Client: What surface of the target does this antibody Fv cover?

Consultant: A largely helical face of a DUF5069 domain-containing protein from Nitrospirota, where arginines lie among hydrophobic side chains. The structures and binding effects we discuss are believable, but all are computed, not measured.

Client: The target sequence is: MAETARSLKLPRPQDQLAGCAWLPRFAEKARRFLDQQLPFIYRAAFGSRLGIDGAFLRHFSLTIDQFLAAVRRSVDDAALAKWFLAHPTVTSERIAEWNRRAALLGTKGHPGYLTRHLLKWVFYPKSVVTPVNSLFEAIEQDER

The starting design, numbered sequentially along each chain, is: VH: DVQLQESGPGLVKPSQSLSLTCSVTGYSITSEYLWNWIRQFPGNKLEWMGYILYDGYIYYNPSLKNRVSITRDTSKNQFFLKLNSVTAEDTARYYCTRSGGAVDYWGQGTLVTVSA VL: DIVMTQSQKFMSTSVGDRVSITCKASQNVYDNLAWYQQKPGQSPKLLIYSASNRYTGVPDRFTGSGSGTDFTLTINNMKSEDLADYFCQQYFNNPDTFGAGTKLELK

A model of the two together, with the target as the first chain:
């Protein structure tokens, strides 16, 4: 039986590694994905070009192959952070821009707004009865 | 009800440019999804040419580098393919499509023949 | 590019048979694999996504299986309306790539 999203205890979307939001959550999803321990609802969206994983990779000019290989080789988060910061495209300015932009995804007037509202019955059921304004906020409500 | 429809010239001369329009109804191309061009050659081989993402990010298949351009007009809910310097090997049925990972909507496809 | 190989170009079958169509990826694509059906004169139609999930409206006689590099589309109780070309596609890495297709024909 697949493990539910609530029992997984993933890092929060806003948690940071190397000062970069999403990275701890993406890394832990990747570890579970590689070990075949990621529940279907997360596995189906893992690394998707439509989602925050895809937006993260595009923002830093990385590929899913590069990320998975780095996670596989990294003994801990410190090793992964070192790998991440070694890329020329990963600068303090790009990290700050990412942290600002990612918090805005799914808000009114930004990418993902209509998708968040149309899909929350399927993917974020707790946010249907609790007001939320972003994809980060919707994920947090569903996982509480 | 999502629909995609290709339009453009069906005959193009070698060395010229192929230009196609995809008109989308029932869904905004800026809301979500990848908006792709896929072509099917005689003999049924399928080739993914590239996409424009809902947020405007563009990816081109490297096999087509320097020849392909994908653009959009969000006010008309349309996206476009331009392929430069065509040869007979570019003769194919051209589809515009929507995908998340897998392709869930295909246009009808339009045949483009490259012939002198 | 990830090469998708469908080693069976043609398959002869009969109504009621169980038919298995194979697809092999040149590298691990995990479960990022789709199957499409294309009838003559029509656009391809999505059958299976994520290796094993049926798309909306697809009859349950169509089953996808496999992960990693080896994938199978199985049609149980084959019907005459299932005569078509079948393509696999990986969407793990850009560019997305398709198999060359398998044509299903009556004996």
């Amino acid at each position: 039986m697949a493990e539910t999203a609530r029992s997984l205890k993933l890092p929060r979307p806003q948690d940071q590694l190397a000062g970069c939001a999403w990275l701890p959550r993406f890394a832990e999803k990747a570890r579970r994905f590689l070990d075949q321990q990621l529940p279907f609802i997360y596995r189906a969206a893992f690394g998707s070009r439509l989602g925050i994983d895809g937006a993260f990779l595009r923002h830093f000019s990385l590929t899913i192959d590069q990320f998975l290989a780095a996670v596989r080789r990294s003994v801990d988060d410190a090793a992964l952070a070192k790998w991440f910061l070694a890329h020329p495209t990963v600068t303090s300015e790009r990290i700050a821009e990412w942290n600002r932009r990612a918090a805005l995804l799914g808000t009114k007037g930004h990418p993902g707004y209509l998708t968040r509202h149309l899909l929350k019955w399927v993917f974020y059921p707790k946010s249907v009865v609790t007001p939320v304004n972003s994809l980060f906020e919707a994920i947090e409500q569903d996982e509480r | 009800d999502v629909q995609l429809q290709e339009s453009g010239p069906g005959l193009v001369k070698p060395s010229q440019s192929l230009s196609l329009t995809c008109s989308v109804t029932g869904y905004s191309i800026t809301s979500e999804y990848l908006w792709n061009w896929i072509r099917q050659f005689p003999g049924n081989k399928l080739e993914w040419m590239g996409y424009i993402l809902y947020d405007g990010y563009i990816y081109y298949n490297p096999s087509l580098k320097n020849r392909v351009s994908i653009t959009r007009d969000t006010s008309k809910n349309q996206f476009f393919l331009k392929l430069n310097s065509v040869t007979a090997e570019d003769t194919a049925r051209y589809y515009c499509t929507r995908s998340g990972g897998a392709v869930d909507y295909w246009g009808q496809g339009t045949l483009v023949t490259v012939s002198a | 590019d990830i090469v998708m190989t469908q080693s069976q170009k043609f398959m002869s079958t009969s109504v009621g048979d169980r038919v298995s169509i194979t697809c092999k990826a040149s590298q691990n694509v995990y479960d990022n694999l789709a199957w499409y059906q294309q009838k003559p004169g029509q656009s391809p139609k999505l059958l299976i996504y994520s290796a094993s999930n049926r798309y909306t409206g697809v009859p349950d006689r169509f089953t996808g299986s496999g992960s990693g590099t080896d994938f199978t589309l199985t049609i149980n109780n084959m019907k005459s309306e299932d005569l078509a070309d079948y393509f696999c596609q990986q969407y793990f890495n850009n560019p997305d790539t398709f198999g060359a297709g398998t044509k299903l024909e009556l004996k």

What about heavy Y57F/V103S with light N94D? Heavy Y57 rests against target R58, heavy V103 has no stable contact, and light N94 hydrogen-bonds to target R49.

Consultant: That mutant is predicted to be very harmful. It has no reliable pose, so the cause is unclear. The start remains the working design.

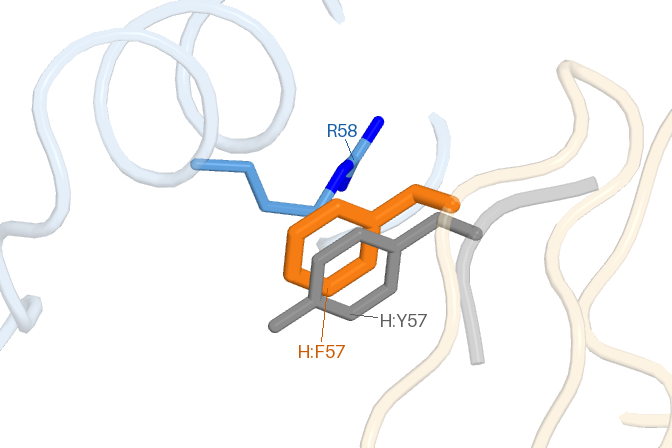
Heavy Y57F beside target R58, with the old side chain gray, the new one orange and target residues blue. Only one of the repeated predictions is pictured each time, with dashes for its possible hydrogen bonds; some don't hold up in repeat predictions, and the text doesn't count them.

Client: And heavy Y57R with light Y30E? Those tyrosines lie against target R58 and F33, respectively.

Consultant: Again the prediction is very harmful, with no trustworthy pose. Plausibly, arginine repels target R58, and glutamate suits a hydrophobic neighbor poorly.

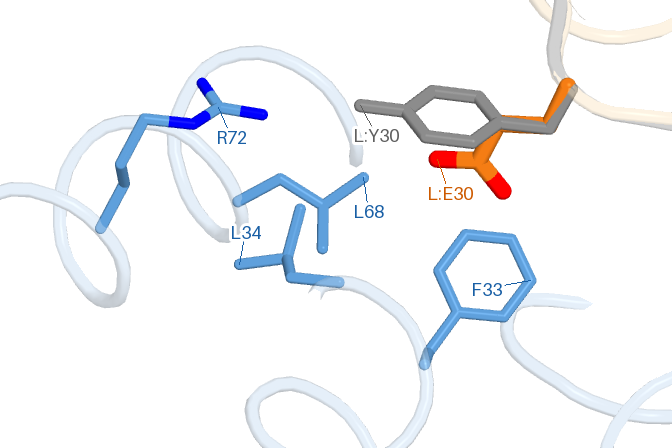
Light Y30E, laid onto the earlier pose, with target F33, L34, L68 and R72.

Client: Take heavy Y33F with light N32R/N94D. Heavy Y33 grazes target L50, light N32 has no steady partner, and light N94 has its hydrogen bond to target R49.

Consultant: This is predicted to be very helpful and becomes the working design. Light R32 lies against target F33 and hydrogen-bonds to the backbone of target R43 and F46, probably because arginine can reach where asparagine cannot. Light D94 forms a salt bridge with target R49. Heavy F33 still only grazes target L50, and heavy D55 loses its salt bridge to target R58. No edit earns the credit alone, and light N94D also appeared in a harmful combination.

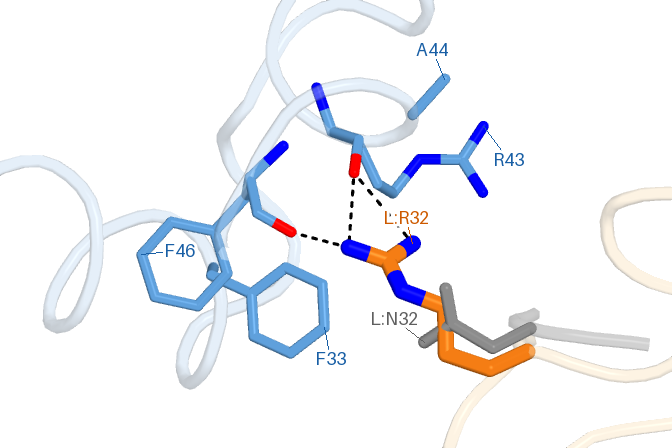
Light N32R with target F33, R43, A44 and F46.

Client: What about heavy E32F/A102P? E32 touches and hydrogen-bonds to target T115, while A102 has no stable contact.

Consultant: The pair is predicted to be helpful, and both edits join the working design. Heavy F32 settles against target L50, H117 and L118, and heavy P102 meets target W121. Covering this largely nonpolar patch likely outweighs the lost hydrogen bond.

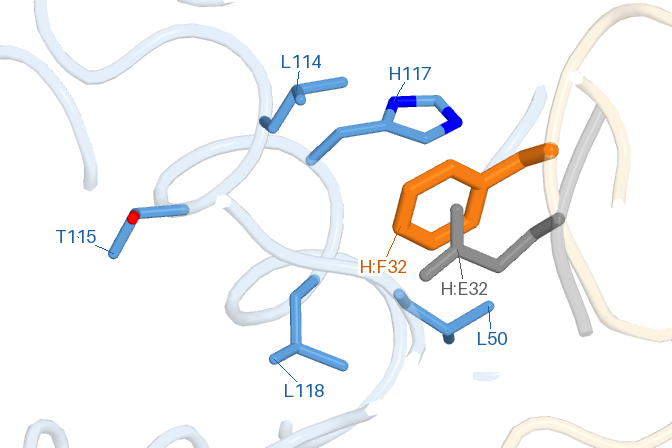
Heavy E32F with target L50, L114, T115, H117 and L118.

Client: Suppose we make light R32S/D96P. R32 holds target F33 and the nearby backbone, and D96 has a salt bridge to target R49.

Consultant: Expect it to be very harmful, so the working design stays. Neither new residue keeps a steady contact, and the binder shifts, pulling heavy F32 off target H117 and heavy F33 off target W121. Serine presumably lacks the reach, and proline has no charge to offer.

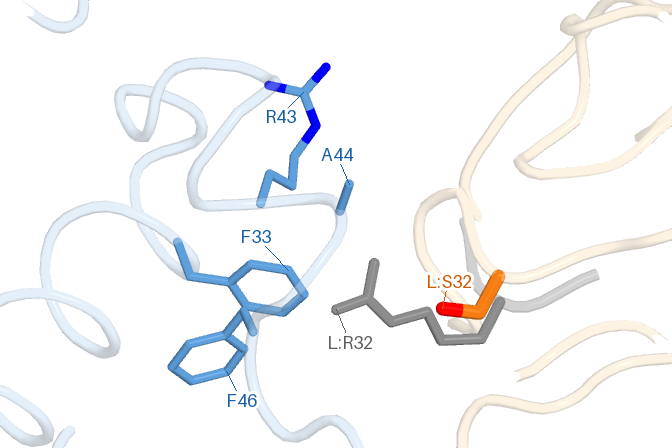
Light R32S with target F33, R43, A44 and F46.

Client: How about light R32N/Y55H? R32 has those same contacts, and Y55 leans on target P125.

Consultant: The mutant is predicted to be very harmful. Both positions lose their hold and the pose moves. The shorter asparagine and smaller ring probably fall short of their partners.

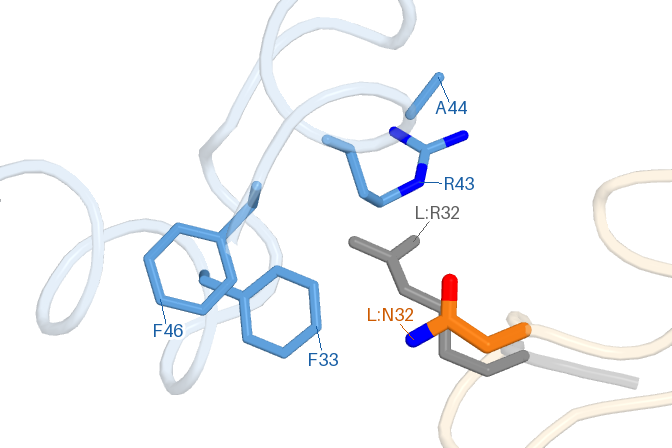
Light R32N with target F33, R43, A44 and F46.

Client: Consider heavy L53Y with light R32M/F92I. Heavy L53 skims target R49, L50 and R58. Light R32 grips target F33 and the backbone, and light F92 covers target I64, D65 and L68.

Consultant: Very harmful is the prediction, and no dependable pose emerges. Methionine is long but cannot donate arginine's hydrogen bonds, which may matter, though the other edits could be responsible.

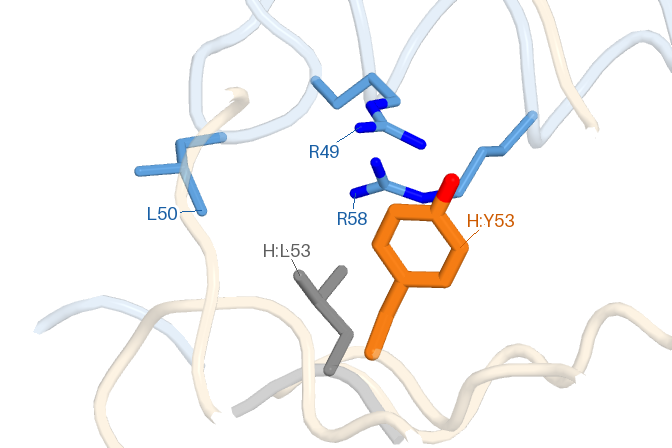
Heavy L53Y with target R49, L50 and R58.

Client: And heavy L34Y with light N93Q? Heavy L34 sits against target R49 and L50, while light N93 brushes target T63, I64 and D65.

Consultant: Together they are predicted to be very harmful. Yet heavy Y34 keeps the packing and adds a hydrogen bond to target R49, and light Q93 brushes the same residues. Heavy F32 trades target H117 for T115, which may signal crowding, but the contacts do not really explain the result.

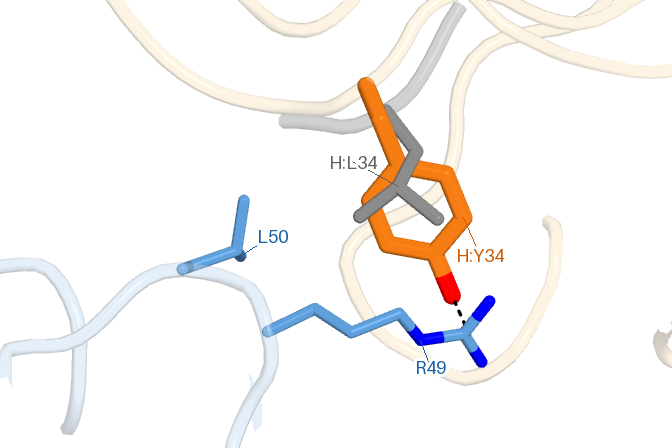
Heavy L34Y with target R49 and L50.

Client: What of light T56L/F92Y? T56 touches target P125, and F92 lies over target I64, D65 and L68.

Consultant: That is predicted to be harmless, with no real gain, so the working design is unchanged. Light L56 loses the contact, while light Y92 keeps the packing and hydrogen-bonds to target D65. Either both changes matter little or they cancel.

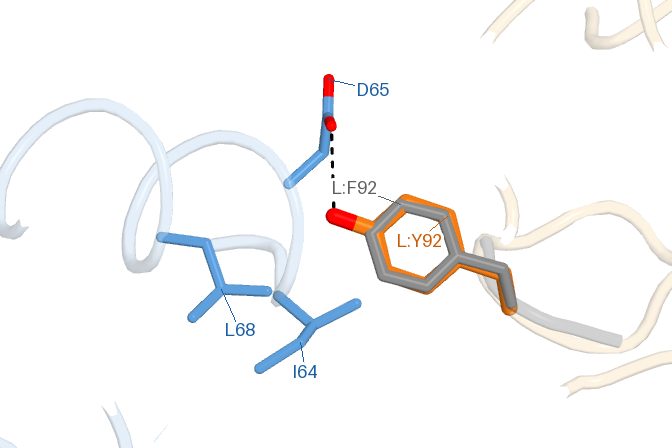
Light F92Y with target I64, D65 and L68.

Client: Now light Y30F/Y49Q? Y30 covers target F33, L34 and L68, and Y49, in the framework, hydrogen-bonds to the backbone of target V122.

Consultant: The predicted effect is harmless but neutral, and neither edit is kept. Light F30 covers the same residues, suggesting that the ring matters more than the hydroxyl. Light Q49 makes no steady contact, so that hydrogen bond looks dispensable.

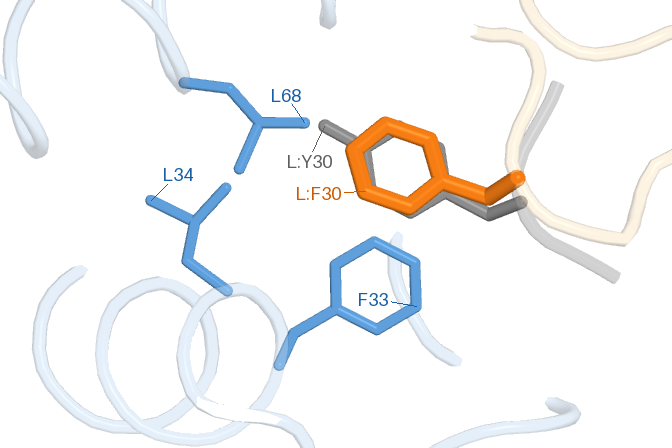
Light Y30F with target F33, L34 and L68.

Client: Take heavy L53Y/G101I with light D31S. Heavy L53 skims target R49, L50 and R58, heavy G101 grazes target R49, and light D31 forms a salt bridge with target R43.

Consultant: This combination is predicted to be very harmful. Heavy Y53 presses on target R49 and R58, and heavy I101 grazes target R49 and L50, but light S31 loses the salt bridge. The pose shifts, separating heavy Y51 from target R49, heavy F32 from target H117 and light R32 from target F33. Added bulk, lost charge or both may be responsible.

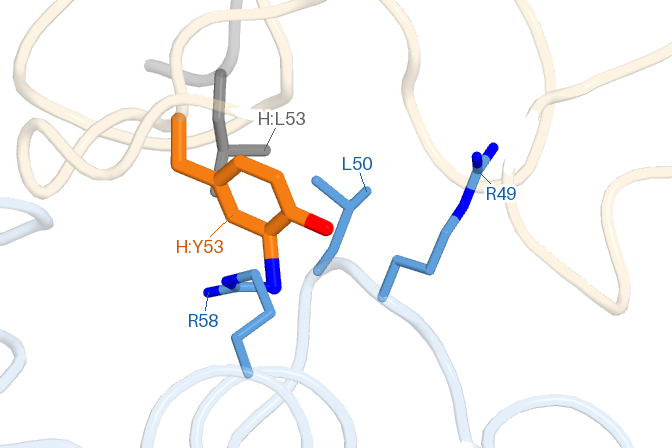
Heavy L53Y with target R49, L50 and R58.

Client: What about heavy P102A with light Y30S? The proline meets target W121, and the tyrosine spans target F33, L34 and L68.

Consultant: Harmful, according to the prediction. Heavy A102 has no stable contact, and light S30 retains only target F33. The binder moves, and heavy F33 also leaves target W121. The smaller side chains likely leave both hydrophobic patches poorly covered.

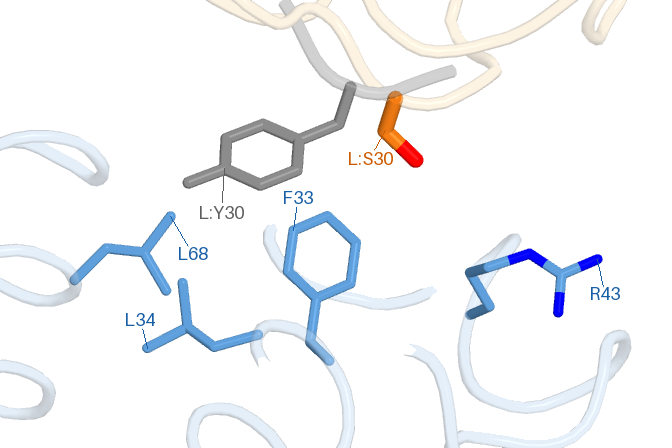
Light Y30S with target F33, L34, R43 and L68.

Client: And heavy S99D with light R32N? Heavy S99 just brushes target L50, and light R32 reaches target F33 and the backbone of R43 and F46.

Consultant: It is predicted to be harmful. Heavy D99 comes near target R49 and L50 without forming a salt bridge, and light N32 again has no steady contact. Losing the arginine is the likelier cause, since every mutant replacing it fares worse, though always alongside other edits.

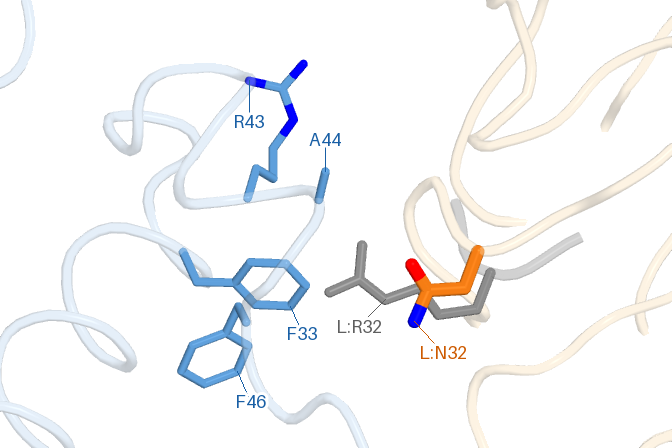
Light R32N with target F33, R43, A44 and F46.

Client: How does heavy Y27L/R98E/G100Y fare? Y27 grazes target H117, R98 has no stable contact, and G100 skims target S48, L50 and W121.

Consultant: The prediction has it as harmful. Heavy L27 and E98 make no steady contact, heavy Y100 only skims target S48, L50 and V122, and heavy F32 loses target H117. The edits may disturb the loops themselves, but the contacts leave that open.

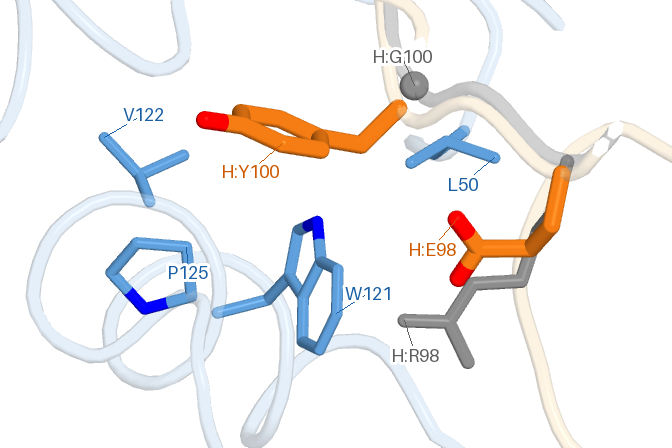
Heavy G100Y and R98E with target L50, W121, V122 and P125.

Client: Which design comes out best overall?

Consultant: The working design, with heavy E32F/Y33F/A102P and light N32R/N94D. It has a confidently modelled interface and is predicted to bind far better than the start: VH: DVQLQESGPGLVKPSQSLSLTCSVTGYSITSFFLWNWIRQFPGNKLEWMGYILYDGYIYYNPSLKNRVSITRDTSKNQFFLKLNSVTAEDTARYYCTRSGGPVDYWGQGTLVTVSA VL: DIVMTQSQKFMSTSVGDRVSITCKASQNVYDRLAWYQQKPGQSPKLLIYSASNRYTGVPDRFTGSGSGTDFTLTINNMKSEDLADYFCQQYFNDPDTFGAGTKLELK

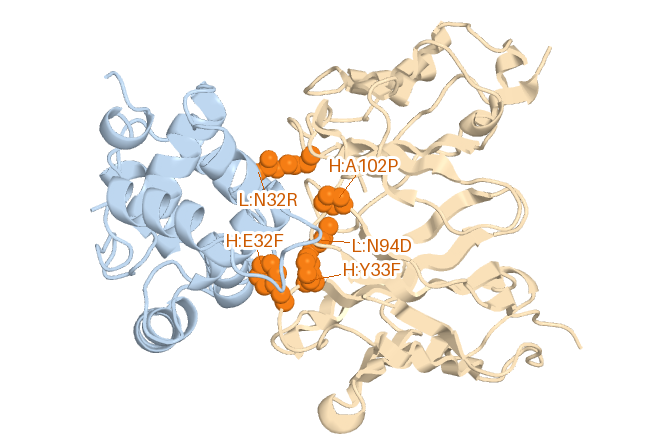
The whole final complex, with the target pale blue, the binder pale orange and side chains that differ from the start as orange spheres.

Client: So what does this target want from a binder?

Consultant: The predictions favor acids facing its arginines: light D94 and D96 at target R49, and light D31 at target R43. They favor arginine at light 32, long enough to lie against target F33 and donate hydrogen bonds to the backbone.

They also favor rings over the hydrophobic patches. Phenylalanine or tyrosine suits light 30 and 92, around target F33, L34, I64 and L68. Heavy F32 covers target L50, H117 and L118, while heavy F33 and P102 cover target W121.

Since the edits came in groups, the warnings are tentative. Avoid replacing light R32, removing those acids, or putting a small or charged residue at light 30. Keep heavy Y57 against target R58, and avoid extra bulk at heavy 34, 53, 100 and 101, near target R49 and L50, even where it adds contacts.